# Side-chain swaps in a minibinder against glutathione transferase

A phenylalanine on a loop near the N terminus is the landmark of this site on a glutathione transferase from Alphaproteobacteria. A 65-residue minibinder lays its second and fourth helices against it.

Target sequence: MKLYTAAFAPNPERVRMFLREKGVDDLEMVEMNIMEREHKSDDYRALSPFAQIPALELDDGRVLTESRAICRYLEGVYPEPNLFGVGYEETAFIEMWDRRVEFMFLLPLAWWIRHGHPAFTAIEKQIAELAPRGEKSFRFFAKWLDGELTSRDFVAGNRFTIADITAMASVGFARVAKWKPDADELPNLLAWRARMLARPCGQKG

Starting binder: MTLEEYLKIAEKMPNEYIMEFFQIAIAQDGIDPKDILKSLDQLSPEKAQVVKNVAEFFKDLLAED

Structure prediction before any mutation:
């Protein structure tokens, strides 16, 4: 198997965080080299028709895209520690929370940053109204999640799961918007972030 | 490649490639975004602004707290 990846992007980083939590160090990584236009080449588009990173090339030549789907596949290859749930009930609630974080936290954050941050002016046709809307939705979910963390230590329940990885990738990327959990307004989310930073998913490298 | 070499190439590069170009500089050659910000006077004013916005993005992304 080969994982096609790039540094510093939230979707590739989600897969790297997942692999760090699994203790995986033997998966071949291919860092895409944009200076040689590798990610926009006809060869790469044959593997990933939408030119998307990350992508997992399987041993039989099939290619799996979508960082979340890649993590689900890797859960089957590296089952310990379990990050997607055991049994139909736990699995469903972890899925619910991971999808909530994906669509109510990470996606609004992407609107906030891609449509509001000056670094994206050359690569995004910025729509001025999307950034403040994304910011509002992101902040609302951060507050809701802080409330949920009053009674539990992890996003989806009482143990670390894929939902924590999605939330950690979101909070990490939010730093480019000059945002981090405020100790007075979001004390539980701040404490949760400190716990995540102490884990393999929070380590650099 | 050195920071000086990256800046010479960036001056001639279309703006839409600057973010990914400096992603490589930082990830593969260990260029510090703060050093990019200190070296903007080596660029034309228009390119310096684009590179500044990108370097500030990576500086904030990589900041410890």
């Amino acid at each position: 198997m080969k994982l096609y990846t790039a540094a510093f992007a939230p979707n590739p980083e989600r897969v790297r965080m997942f692999l760090r939590e699994k203790g995986v160090d033997d998966l071949e990584m291919v860092e895409m080299n944009i200076m040689e236009r590798e990610h926009k080449s006809d060869d790469y588009r044959a593997l990933s028709p939408f030119a998307q990173i990350p992508a997992l090339e399987l041993d039989d030549g099939r290619v799996l895209t979508e960082s979340r789907a890649i993590c689900r596949y890797l859960e089957g290859v590296y089952p310990e520690p379990n990050l997607f749930g055991v049994g139909y009930e736990e699995t469903a609630f972890i899925e619910m929370w991971d999808r909530r974080v994906e669509f109510m936290f990470l996606l609004p954050l992407a609107w906030w940053i891609r449509h509001g941050h000056p670094a994206f002016t050359a690569i995004e046709k910025q729509i001025a109204e999307l950034a403040p809307r994304g910011e509002k939705s992101f902040r609302f979910f951060a507050k809701w999640l802080d409330g949920e963390l009053t009674s539990r230590d992890f996003v989806a329940g009482n143990r670390f799961t894929i939902a924590d990885i999605t939330a950690m990738a979101s909070v990490g990327f939010a730093r480019v918007a000059k945002w981090k959990p405020d100790a007075d307004e979001l004390p539980n989310l701040l404490a949760w972030r400190a716990r995540m930073l102490a884990r393999p998913c929070g380590q650099k490298g | 490649m050195t920071l000086e070499e990256y800046l010479k190439i960036a001056e001639k590069m279309p703006n839409e490639y600057i973010m990914e170009f400096f992603q490589i500089a930082i990830a593969q050659d260990g260029i510090d975004p703060k050093d990019i910000l200190k070296s903007l006077d080596q660029l034309s004013p228009e390119k310096a602004q684009v590179v500044k916005n990108v370097a500030e993005f990576f500086k904030d992304l990589l900041a410890e707290d």

All structures and binding effects here are computed predictions, not measurements.

## Mutant 1

Problem: The binder's Ala63, in its tail loop, hydrogen-bonds through its backbone to target Arg175. If you tried A63E, what would you anticipate for binding?

Solution: Essentially no predicted change, so the start remains the running best. Glu63 keeps the bond, presumably because it needs no particular side chain.

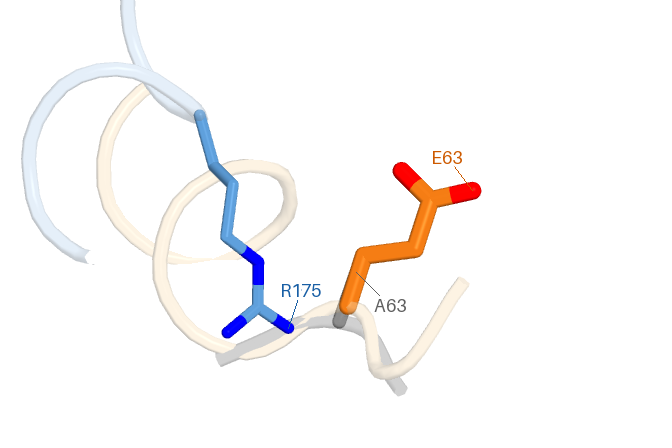
A63E beside target Arg175, with the old side chain gray, the new one orange and the target blue. Here and below, any dashes link polar atoms that lie close in one sampled model; the text counts only contacts that most of the models share.

## Mutant 2

Problem: Asp60, on binder helix 4, forms a salt bridge with target Lys178. Does D60R leave binding unchanged?

Solution: No, predicted binding drops sharply. Arg60 cannot be placed reliably, but trading attraction to the lysine for repulsion is a likely cause.

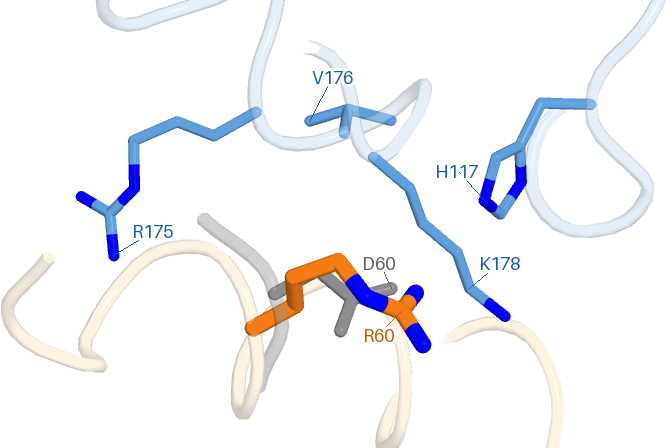
D60R with target His117, Arg175, Val176 and Lys178.

## Mutant 3

Problem: The binder's terminal Asp65 forms salt bridges with target Arg175 and Arg193. Can D65E out-bind the running best?

Solution: No, a tie is predicted. Glu65 keeps both bridges and also reaches target Leu197, suggesting that the extra length matters little.

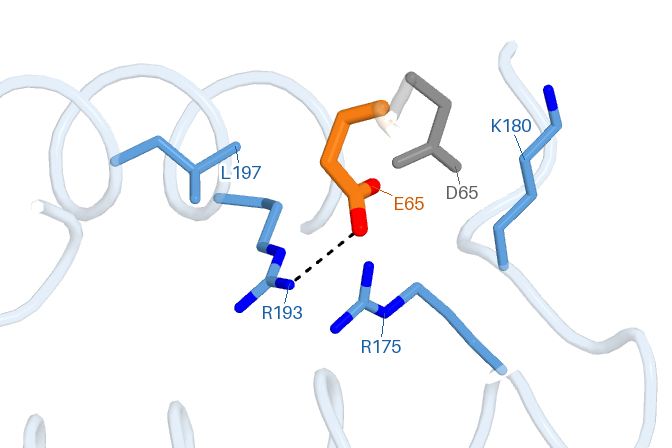
D65E with target Arg175, Arg193 and Leu197.

## Mutant 4

Problem: Gln23, on binder helix 2, hydrogen-bonds to the target's Ala7 backbone and touches its Phe8. What would you expect from Q23M?

Solution: About the same computed binding. Met23 lies against target Ala6, Ala7 and Phe8, perhaps making up for the lost hydrogen bond.

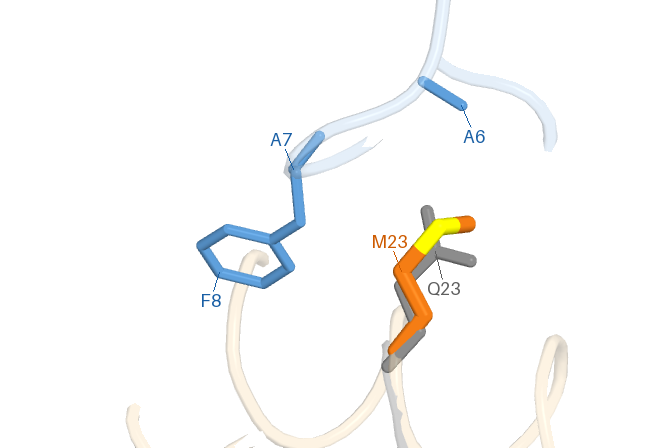
Q23M with target Ala6, Ala7 and Phe8.

## Mutant 5

Problem: Leu61, on binder helix 4, nestles among target Phe8, Phe173 and Val176. Does L61P leave binding unchanged?

Solution: No, modelled binding falls steeply. Pro61 has no dependable placement; lacking a backbone NH, it probably disrupts the helix.

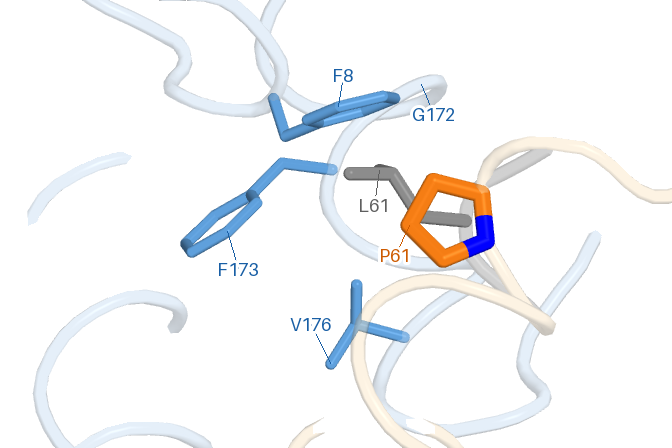
L61P with target Phe8, Phe173 and Val176.

## Mutant 6

Problem: Binder Gln23 meets target Ala7 and Phe8, while Glu46 on binder helix 4 has no lasting target contact. Can Q23R+E46A out-bind the running best?

Solution: Yes, it is predicted to, and both swaps carry forward. Arg23 touches the target's Ala6, hydrogen-bonds to its Ala7 and Met32 backbones and forms a salt bridge with its Glu31. Binder Glu20 gains a bond to the target's Ile34 backbone. Ala46 stays unengaged, making arginine the likelier contributor, though neither swap is tested alone.

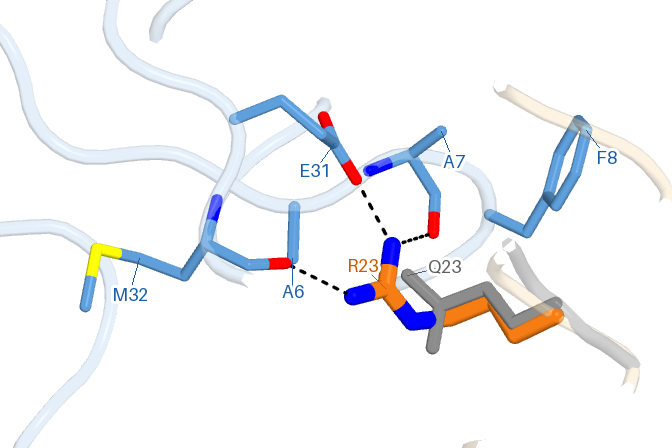
Q23R with target Ala6, Ala7, Glu31 and Met32.

## Mutant 7

Problem: Phe21, on binder helix 2, now lacks a steady target partner. What would you anticipate from F21L?

Solution: A predicted improvement, giving a new running best. Leu21 meets target Met35, where its smaller side chain may fit better. Binder Ile24 gains contact with target Ile34, and binder Gln28 bonds to target Asn33, while the hydrogen bonds to the target's Ala7 and Ile34 backbones disappear.

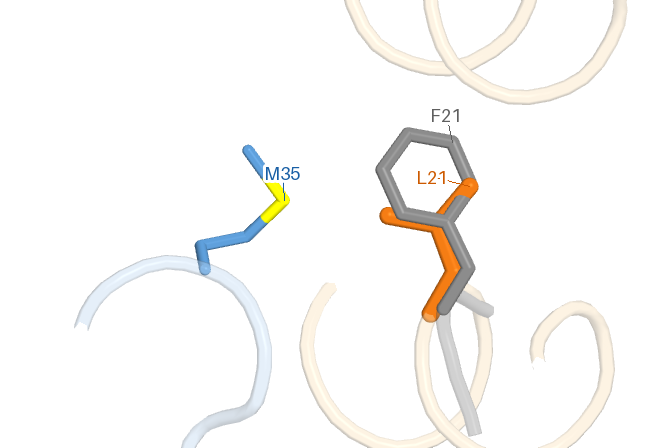
F21L with target Met35.

## Mutant 8

Problem: Ala27, on binder helix 2, rests against target Phe8. Does A27S leave binding unchanged?

Solution: Yes, predicted binding holds level, and alanine stays. Ser27 touches the same ring, probably because it is similarly small.

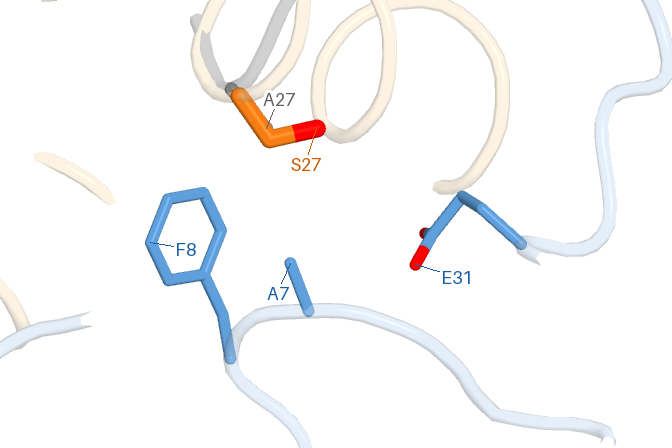
A27S with target Ala7, Phe8 and Glu31.

## Mutant 9

Problem: Binder Leu61 touches target Phe8, Phe173 and Val176, and its backbone now bonds to target Arg175. Can L61V out-bind the running best?

Solution: No, it falls short in the prediction. Val61 loses target Phe173, apparently lacking the reach, although binder Arg23 picks up target Phe8.

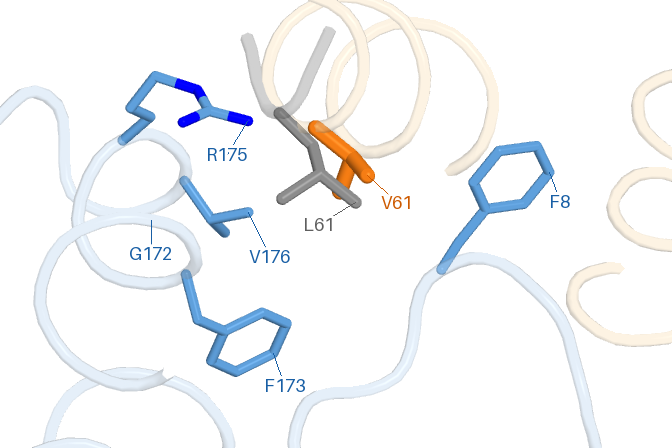
L61V with target Phe8, Phe173, Arg175 and Val176.

## Mutant 10

Problem: L61F puts a ring where the binder's leucine meets that same hydrophobic cluster. What would you expect?

Solution: A large decline in computed binding. Phe61 retains leucine's partners, and binder Arg23 and Gln28 add contacts with target Phe8 and Glu31, respectively. The contacts do not explain the loss; crowding is one possibility.

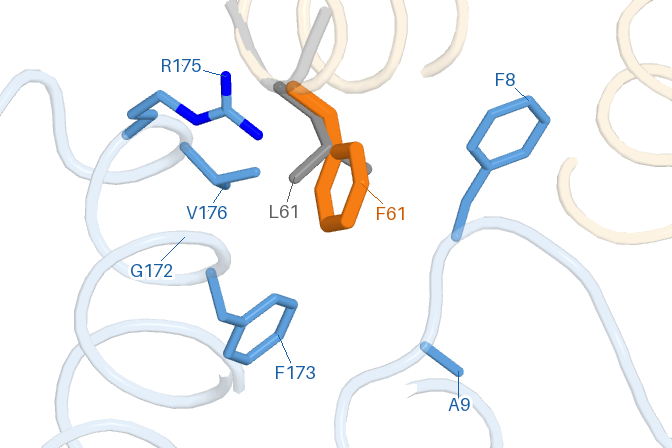
L61F with target Phe8, Ala9, Phe173 and Val176.

## Mutant 11

Problem: Binder Asp60 pairs with target Lys178, while binder Asp65 now only grazes target Arg175. Does D60L+D65N leave binding unchanged?

Solution: No, predicted binding is far weaker. Leu60 leans on target Val176 and Lys178 without a salt bridge. Asn65 hydrogen-bonds to the target's Arg175 and Arg193 and touches its Leu197. Removing acids beside this basic patch probably hurts, but each swap's share is unknown.

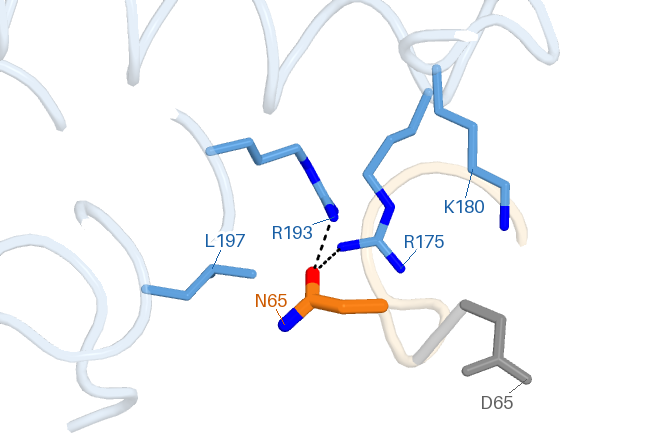
D65N with target Arg175, Arg193 and Leu197.

## Mutant 12

Problem: Glu16, on binder helix 2, brushes target Ala122 and Ile123, while binder Leu61 sits among target Phe8, Phe173 and Val176. Can E16K+L61K out-bind the running best?

Solution: No, it ties in the prediction and is not kept. Lys16 remains peripheral. Lys61 loses target Phe173 and Arg175 but keeps Phe8 and Val176, and a new salt bridge to target Glu13 may compensate. The two swaps' effects cannot be separated.

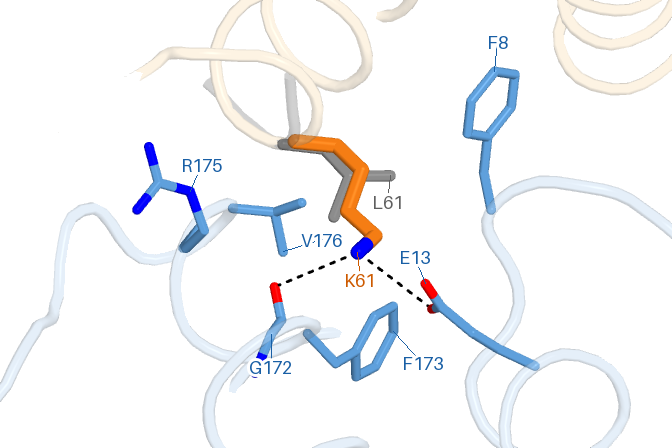
L61K with target Phe8, Glu13, Phe173 and Val176.

## Mutant 13

Problem: Phe57, on binder helix 4, contacts target His117, Ala119, Phe120, Phe173 and Val176. If you tried F57S, what would you anticipate?

Solution: A decline in modelled binding. Ser57 only skims this pocket, and binder Leu61 loses target Phe173. The ring probably both fills the space and steadies its neighbour.

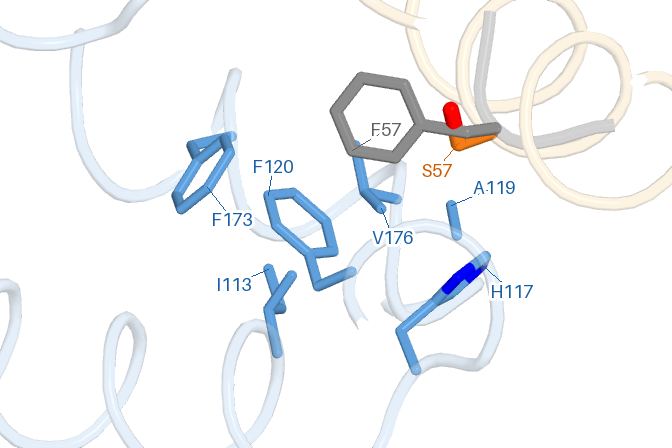
F57S with target His117, Ala119, Phe120, Phe173 and Val176.

## Mutant 14

Problem: Glu20, on binder helix 2, lies against target Ile34. Does E20L leave binding unchanged?

Solution: No, predicted binding goes down. Leu20 adds target Met32 and Leu47, but other contacts shift: binder Tyr17 moves from target Ile34 to Leu47, and binder Arg23 loses target Ala6 and Glu31. The new hydrophobic contacts may draw the binder into a poorer position.

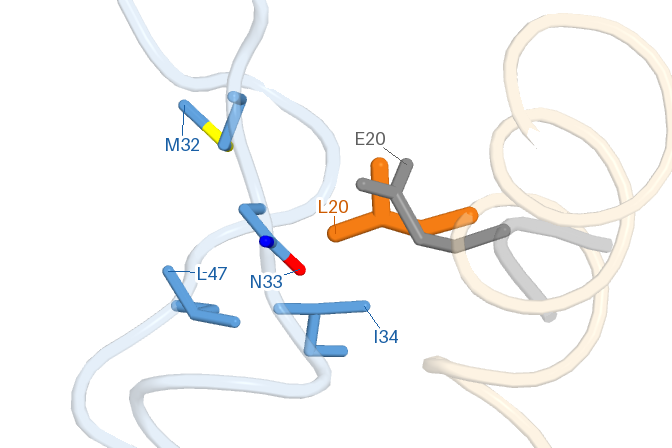
E20L with target Met32, Ile34 and Leu47.

## Mutant 15

Problem: Asn15, on binder helix 2, scarcely reaches target Ala122, and binder Leu61 occupies the cluster beside target Phe8. Can N15D+L61F out-bind the running best?

Solution: No, it is predicted to fall short. Asp15 stays marginal, and Phe61 keeps leucine's partners. The loss is milder than with L61F alone, so N15D may soften it, though the contacts do not show how.

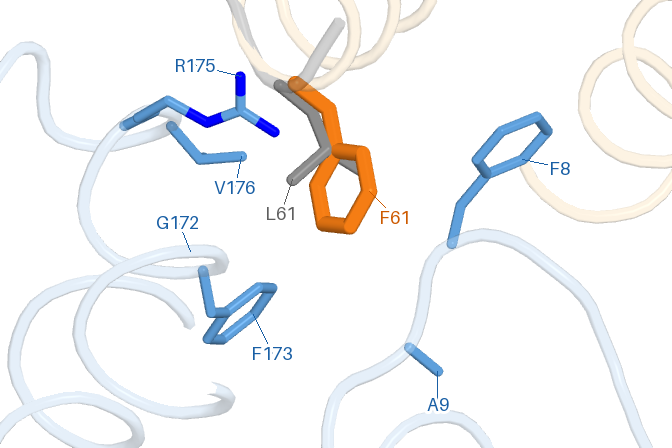
L61F with target Phe8, Phe173, Arg175 and Val176.

## Mutant 16

Problem: Ile24, on binder helix 2, touches target Asn33 and Ile34. What would you expect from I24Q?

Solution: An improvement in predicted binding, and the swap is kept. Gln24 stays against the target's Asn33 and hydrogen-bonds to its Ile34 backbone. That polar match may outweigh losses elsewhere: binder Arg23 lets go of target Glu31 and Met32, and binder Gln28 of target Asn33.

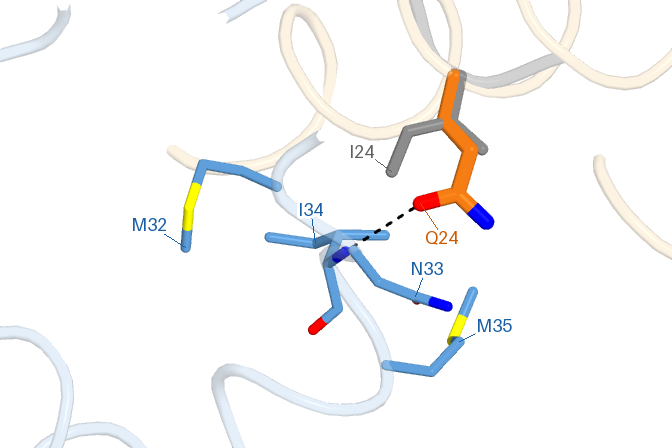
I24Q with target Met32, Asn33, Ile34 and Met35.

## What this target wants

The overall best design carries F21L+Q23R+I24Q+E46A. It is predicted to bind far better than the start, with a confidently modelled interface.

Final binder: MTLEEYLKIAEKMPNEYIMELFRQAIAQDGIDPKDILKSLDQLSPAKAQVVKNVAEFFKDLLAED

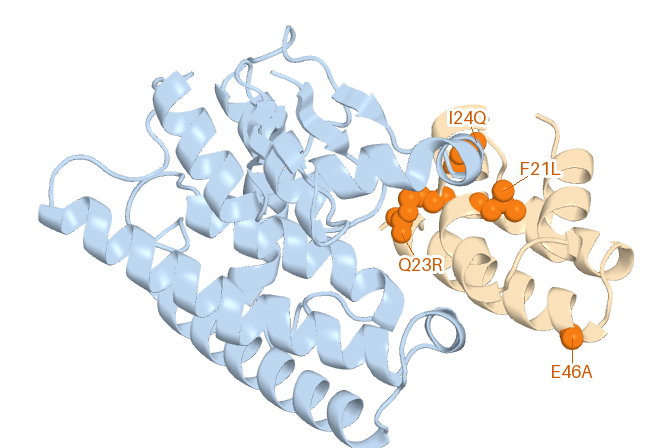
The final complex, with the target pale blue, the binder pale orange and the changed side chains as orange spheres.

The predictions favor a well-fitted hydrophobic centre. Binder Phe57 fills the pocket by target Phe120 and Phe173, while binder Ile26, Ala27, Phe58, Leu61 and Leu62 surround target Phe8. Nothing tried beats leucine at binder position 61, although lysine ties alongside E16K.

Around that centre, they favor acids at binder positions 60 and 65, facing target Lys178, Arg175 and Arg193, with firmer evidence for 60. On binder helix 2, they favor Gln24 and Arg23 (tested only with E46A), whose long polar side chains reach the target's backbone. Binder Leu21 is also preferred, though its contact with target Met35 does not persist in the final model.

In the binder, the predictions argue against proline, valine or phenylalanine at 61, a small polar residue at 57, a positive charge at 60 and leucine in place of Glu20.